Researcher: An arginine juts from a helix of this target, beside a strand surface rich in hydrophobic side chains. The protein is a DUF1840 domain-containing protein from Betaproteobacteria.

Its sequence is: MAMIYEFRSRATGSVVMTAKIAERMLGIIGKPAGPQGIITVAQLPDALEHLRAAIADERRARDEARQASREASRTATDAGHRPASGDHDEDDTARGDAIPLESRALPLIEMFERSLAAKRDITWGV

The starting minibinder, of 66 residues, is: SELEELERLFRRMMRMKPYRGFREEFEEVLAELRRRYARAGSARARRLTLRLFYKFFKYFFSLARQ

Co-folded model of the target and the binder:
Amino acid sequence: MAMIYEFRSRATGSVVMTAKIAERMLGIIGKPAGPQGIITVAQLPDALEHLRAAIADERRARDEARQASREASRTATDAGHRPASGDHDEDDTARGDAIPLESRALPLIEMFERSLAAKRDITWGV
Amino acid sequence: SELEELERLFRRMMRMKPYRGFREEFEEVLAELRRRYARAGSARARRLTLRLFYKFFKYFFSLARQ
């Protein structure tokens, strides 16, 4: 049971997720994880706002990290001397293949939007 | 079995570029669905498990097209 969530709405088809991803989504929108639950129509606007805000926050943090990396590269070039160790030689290579929150959340956002428009609650486990 | 045929299809898909980032999650799903299928006590329970298989296919397809 806890390995898979199936979110259901009469407004659209169901959305299935692993528990890891589903519980991340529920945490973002302020709903408790568990074997069953509900997101009411009244709660959907705030849930959408929280998901969209989390997506924007992740995007901003990624942009800031890239900007800081570019500035560090310029500073290192100006200094013109070799670091004491060559840890960058092994290349922390591209660990940025993590799936973006936006991609993970999109199916649920679409379900929330359609459910809000149709005035249908979302449930799982029931 | 029908489950084994679906597993072969999914594994071929997971080697395609749009799906590679989901491979570990995909294997977790397959393991859980195999467990449910093996424990199913009726033809109806097996059919429900296969339906979940197809729903996860739709979910991963939705992620990949982005």

How do they meet?

Modeller: Every structure and binding outcome here is computed, and none is measured. That arginine, target R104, forms a salt bridge with E25 on binder helix 2. On binder helix 3, F56 lies against target I4, V16 and M17, K55 pairs with target E6, and Y59 and L63 rest on the target helix.

Researcher: Could R36E/R51Y/Y59H/L63E cost the binder some of its grip?

Modeller: Yes, the predicted grip loosens sharply. In the reference, our best design so far, Y59 covers target P107 and L63 meets target S103 and R104. The mutant has no reliable placement. Making both side chains more polar may spoil that packing, though the four mutations share the blame.

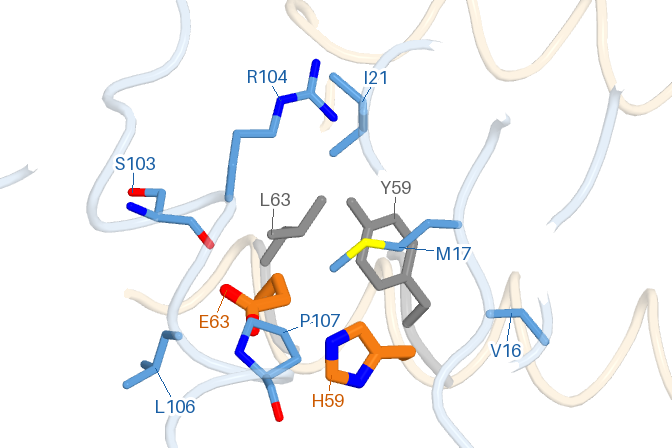
Y59H/L63E is overlaid on the reference pose near target S103, R104 and P107, with old side chains gray, new ones orange and target residues blue. Here and below, any dashes link polar atoms that lie close in one sampled model; a bond that most other predictions lack is treated as absent in the text.

Researcher: Does R36I/R51F/F56V weaken the interaction?

Modeller: Yes, it is predicted to weaken greatly, leaving no trustworthy pose. Binder R36 only grazes the target and R51 has no regular partner, so I suspect F56V. Valine is hydrophobic, but probably too short to span target I4, V16 and M17 as the ring does.

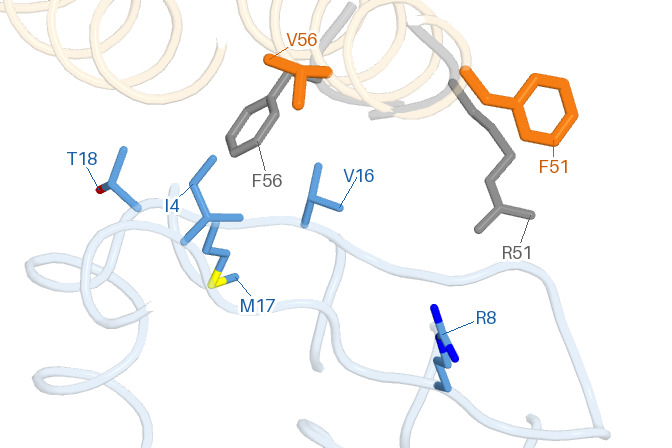
R51F/F56V is superimposed on the reference pose beside target I4, R8, V16 and M17.

Researcher: We are deciding what to keep, so should F57I/L63V bind worse than the reference?

Modeller: No, it is expected to bind better, and becomes the reference. Binder V63 keeps target S103 and R104 and adds P107, while position 57 stays out of contact. Binder F22 now touches target R104 and Y59 hydrogen-bonds to its backbone, although Q66 loses its bond to target S103. The smaller valine may let the helices settle together.

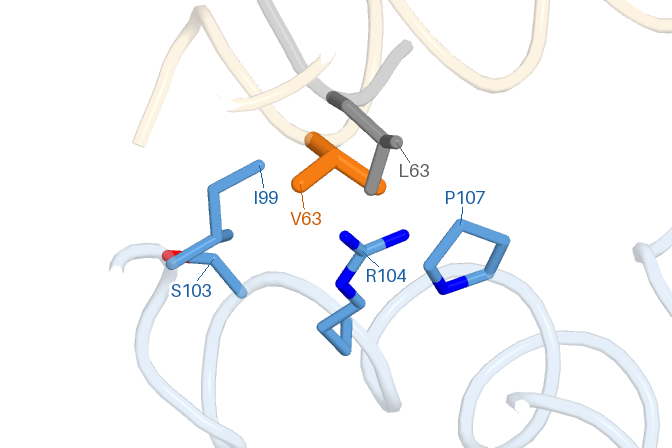
L63V is shown with target I99, S103, R104 and P107.

Researcher: Does M14A/F22L/E25D disrupt association with the target?

Modeller: No, modelled association improves, and all three carry forward. Binder L22, in a loop, keeps target I99 but leaves R104. The shorter D25 retains the salt bridge while giving up target T18, and position 14 contacts nothing steadily. Binder L33 picks up target I4 as L52 leaves I4 and V16. These exchanges don't clearly explain the gain.

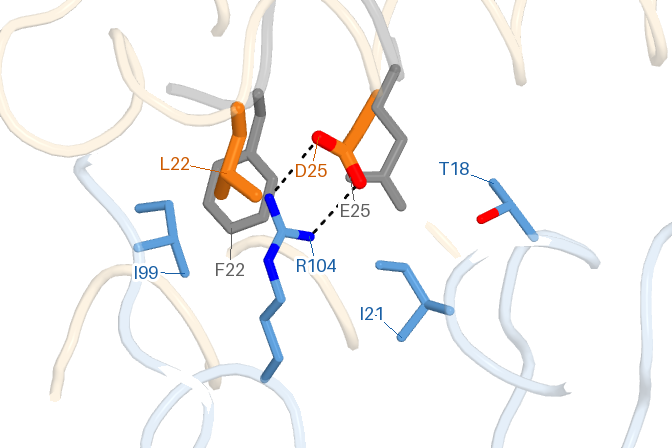
F22L/E25D appears beside target T18, I99 and R104.

Researcher: Is binding better after R36F/F56L/Y59D/S62L, or not?

Modeller: It is predicted to be far worse, with no dependable pose. Binder R36 now leans on target I4, F56 covers the strands, and Y59 spans target M17 and P107. Removing both rings and putting a carboxylate by nonpolar surface is a plausible cause.

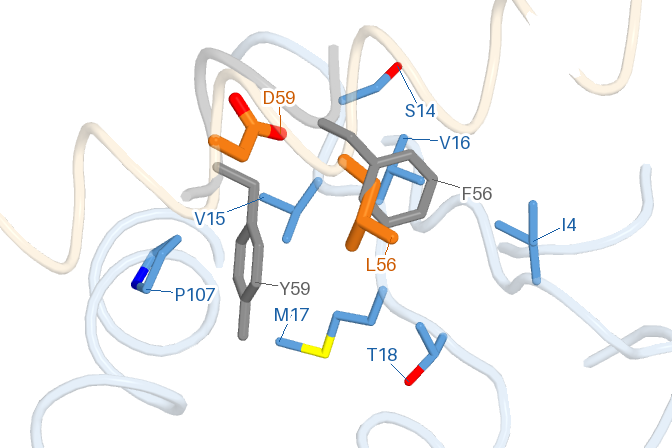
F56L/Y59D is drawn with target I4, V16, M17 and P107.

Researcher: Could E28D/E32Y/L33F/K55F loosen the binder's hold?

Modeller: Yes, the computed hold is much looser, and the binder sits differently. Its Y32 keeps target I4, adds V16 and hydrogen-bonds to E6, while position 33 moves from target I4 to V16. F55 loses everything lysine has with the target, including the E6 salt bridge, S14 hydrogen bond and V16 packing. The added rings may favor a poorer arrangement.

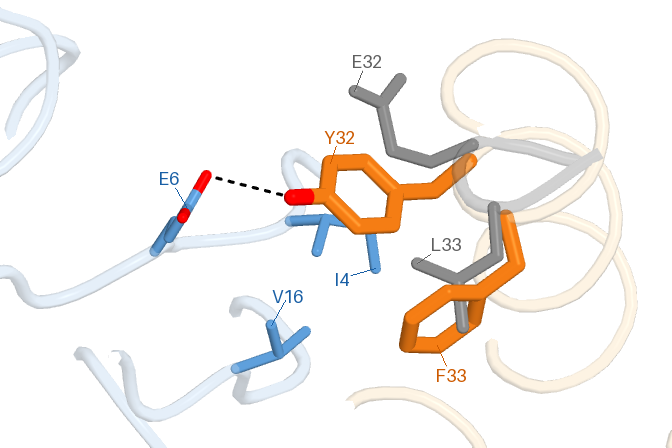
E32Y/L33F is shown near target I4, E6 and V16, with the old binder laid onto the new pose.

Researcher: Does G21Y/R35P weaken the interaction?

Modeller: Yes, the predicted interaction weakens. Binder Y21 reaches target A98 and I99, where glycine hardly makes contact, and F56 adds target T18, so the contacts don't explain the loss. Position 35 has no target partner, but proline lacks a backbone hydrogen-bond donor and could distort helix 2. The loop may also need glycine's flexibility.

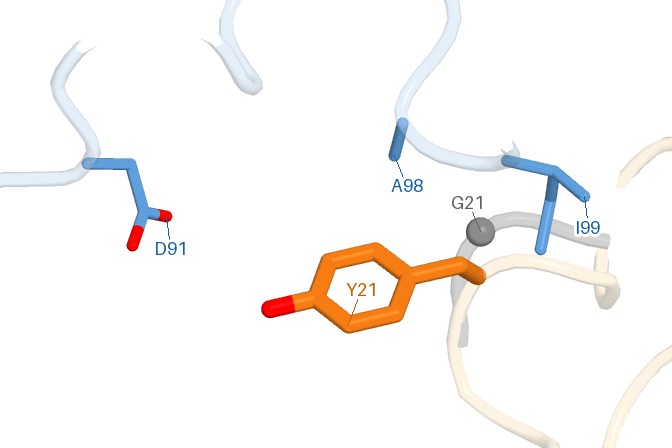
G21Y is pictured with target D91, A98 and I99.

Researcher: Should D25W/F56I bind worse than the reference?

Modeller: Yes, far worse by prediction, and its position is uncertain. Tryptophan cannot replace the salt bridge from binder D25 to target R104, and branched isoleucine lacks the flat face that F56 offers the target strands. Either loss could be responsible.

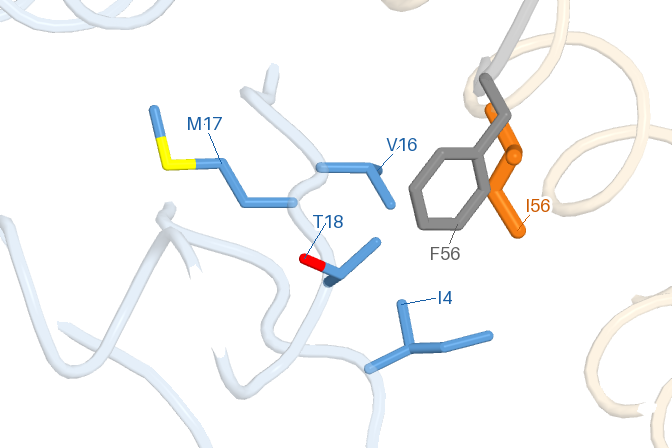
F56I is displayed with target I4, V16, M17 and T18.

Researcher: Does R39A/L48E/F56Y/I57R disrupt association?

Modeller: Yes, modelled association suffers. Binder Y56 keeps target V16 and M17 but loses I4, and E48 brings a negative charge near target E6. That glutamate now pairs with binder R51 instead of K55, which also loses its bond to target S14. Charge repulsion or an awkward tyrosine hydroxyl might account for the decline.

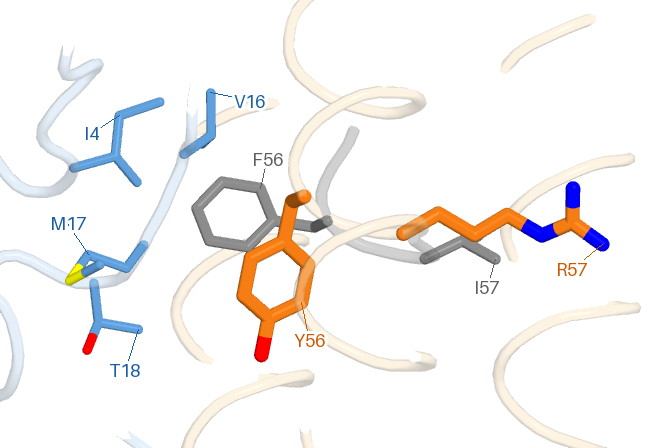
F56Y/I57R is seen with target I4, V16 and M17.

Researcher: Is binding better after E24R/K55A?

Modeller: No, it is expected to be much worse. Binder position 24, previously out of contact, puts a positive charge near target K20. A55 touches target S14 and V16 but cannot make lysine's polar bonds. Despite some new packing elsewhere, binder F56 slips off target I4 and M17. Repulsion and a shifted fit may both contribute.

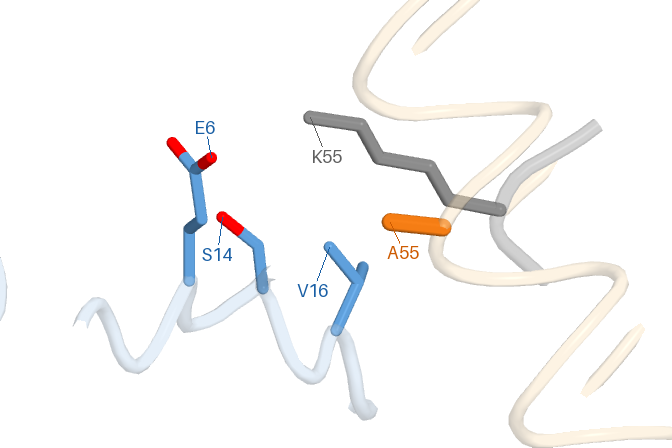
K55A is shown beside target E6, S14 and V16.

Researcher: Could L22Y/E24W cost the binder some grip?

Modeller: Yes, a great deal in the prediction, which settles on no convincing pose. Binder L22 normally lies on target I99, and E24 has no lasting contact. Phenylalanine fits at 22 in earlier designs, so ring size alone is a weak explanation. The hydroxyl or the bulky tryptophan may be the trouble.

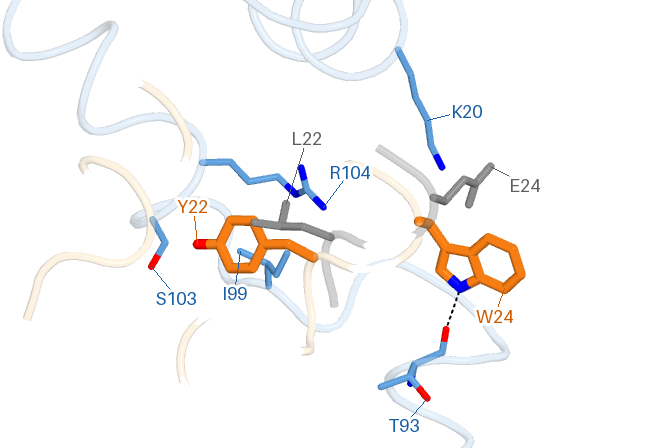
L22Y/E24W appears with target K20, I99 and R104.

Researcher: Does K55F/Y59L/Q66T weaken the interaction?

Modeller: Yes, the computed interaction is far weaker, and the binder cannot be placed reliably. Leucine cannot supply Y59's hydrogen bond to the backbone of target R104, and phenylalanine removes K55's charge. Binder Q66, which rests on target L106, changes too, so the effects cannot be separated.

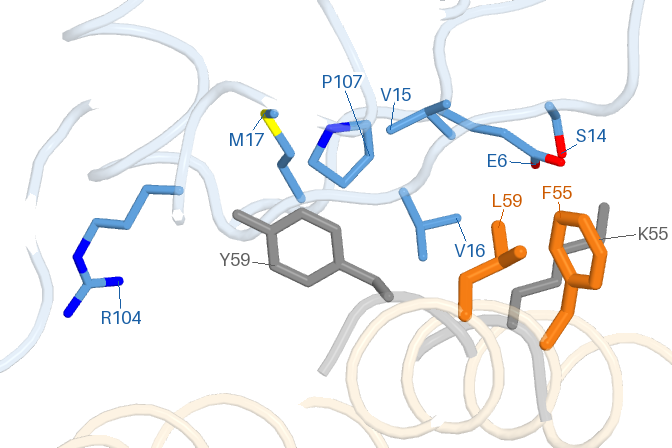
K55F/Y59L is laid onto the reference pose near target E6, V16, R104 and P107.

Researcher: In choosing what to keep, should we expect E27R/R34K/R46K/F60A to bind worse?

Modeller: No, it is predicted to bind better, and becomes the reference. None of these positions steadily touches the target before or after, so the effect is presumably indirect. Binder G21 gains a backbone hydrogen bond to target R104, D25 regains target T18, and L52 meets target E6. Binder K55 loses its bonds to target E6 and S14, but also escapes the like charge of target R8, so those bonds appear dispensable here.

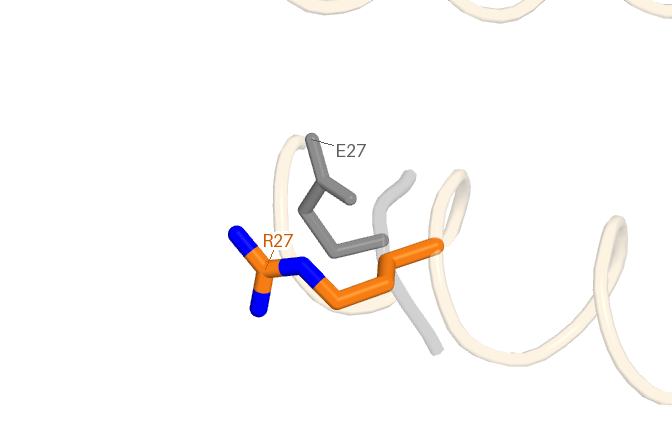
E27R is shown with no target residue near enough to draw.

Researcher: Does G21V/E32N/F56V disrupt association?

Modeller: Yes, predicted association is badly disrupted, with no credible pose. Valine may strain the loop where binder G21 bonds to target R104. Asparagine shortens the side chain lying on target M3 and I4, and position 56 again loses its ring, which now rests on target V16.

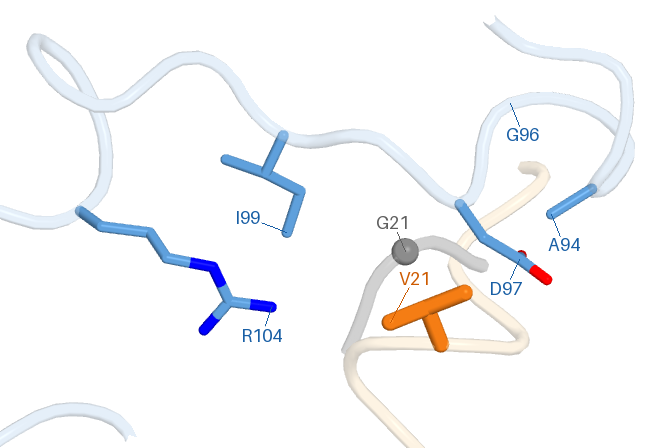
G21V is overlaid on the reference pose beside target G96, D97, I99 and R104.

Researcher: Is binding better after E28D/L33M/L52F/Q66E, or not?

Modeller: It is modelled as far worse, and the placement is unreliable. In the reference, L33 touches target I4, L52 touches target E6, and Q66 meets target S103 and L106. Reshaping both leucines could crowd the strand surface, but no single cause stands out.

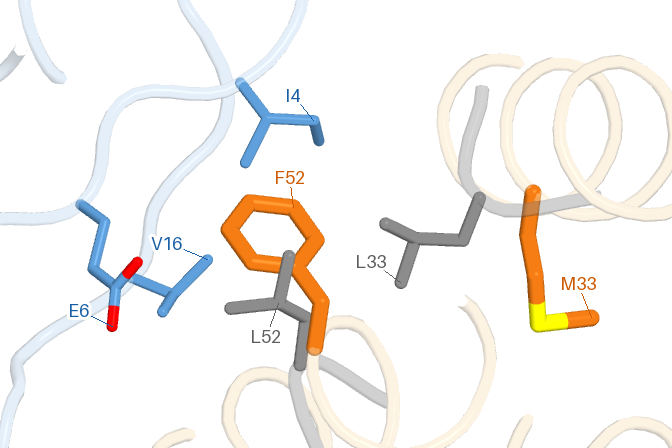
L33M/L52F is drawn beside target I4, E6 and V16.

Researcher: Could E28K/R36L loosen the grip?

Modeller: Yes, the expected grip falls steeply, without a well-defined pose. Binder E28 only brushes target T18, while R36 lies against target I4. Leucine may lack arginine's reach, or the charge reversal may be unfavorable, though such modest contacts don't explain so large a loss.

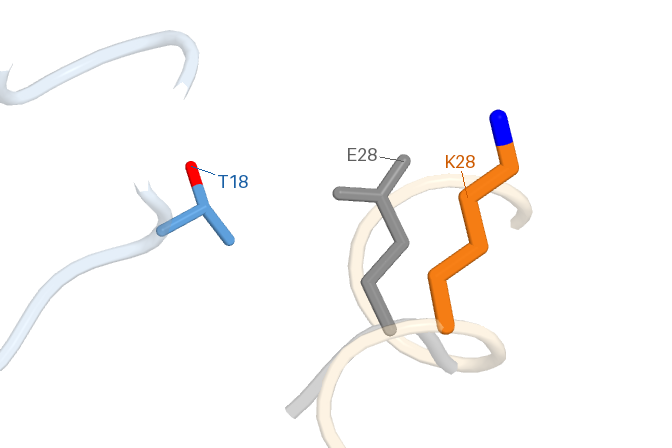
E28K is superimposed on the reference pose near target T18.

Researcher: Does D25S/R36A/Y59E weaken the interaction?

Modeller: Yes, severely in the prediction, with no secure placement. Serine cannot form D25's salt bridge to target R104, alanine trims away the side chain on target I4, and glutamate puts charge where Y59 covers target M17 and P107. All three could contribute.

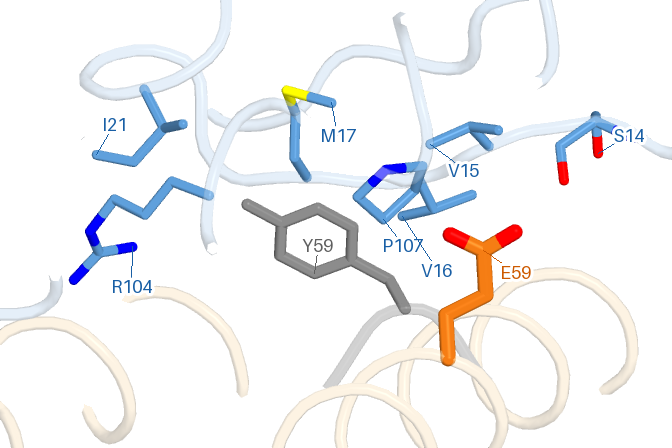
Y59E is laid onto the reference pose with target M17, R104 and P107.

Researcher: Which design comes out best overall?

Modeller: The one combining F57I/L63V, M14A/F22L/E25D and E27R/R34K/R46K/F60A. It is predicted to bind far better than the start, with a confidently modelled interface.

Its sequence is: SELEELERLFRRMARMKPYRGLREDFREVLAELKRRYARAGSARAKRLTLRLFYKFIKYAFSVARQ

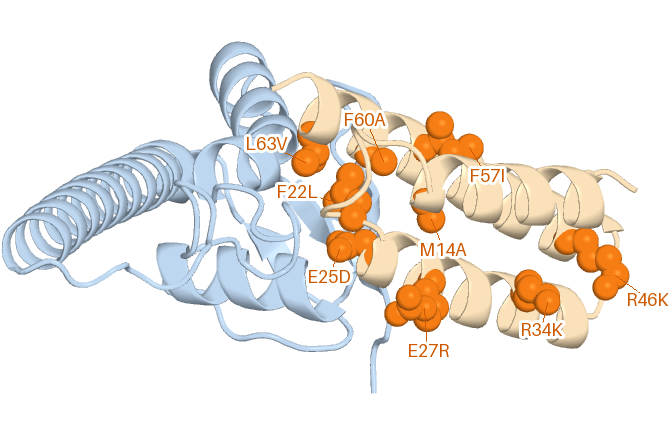
The whole final complex shows the target in pale blue and the binder in pale orange, with side chains that differ from the start as orange spheres.

Researcher: What does this target want from a binder?

Modeller: The predictions favor two rings on binder helix 3: phenylalanine at 56 against target V16, and tyrosine at 59 covering target M17 and P107 while bonding to the backbone of R104. They also favor an acidic side chain at binder 25 and glycine at 21, both engaging target R104, with compact hydrophobic residues nearby: L22 on target I99, and V63 among target I99, S103, R104 and P107. Long side chains at binder 32, 33 and 36 surround target I4, while K55 lies along target V16.

The predictions argue against replacing either ring, adding aromatics around the interface, placing like charges near target E6 or K20, and putting proline in a helix. Every mutant carries several mutations, so these preferences for individual positions remain inferences.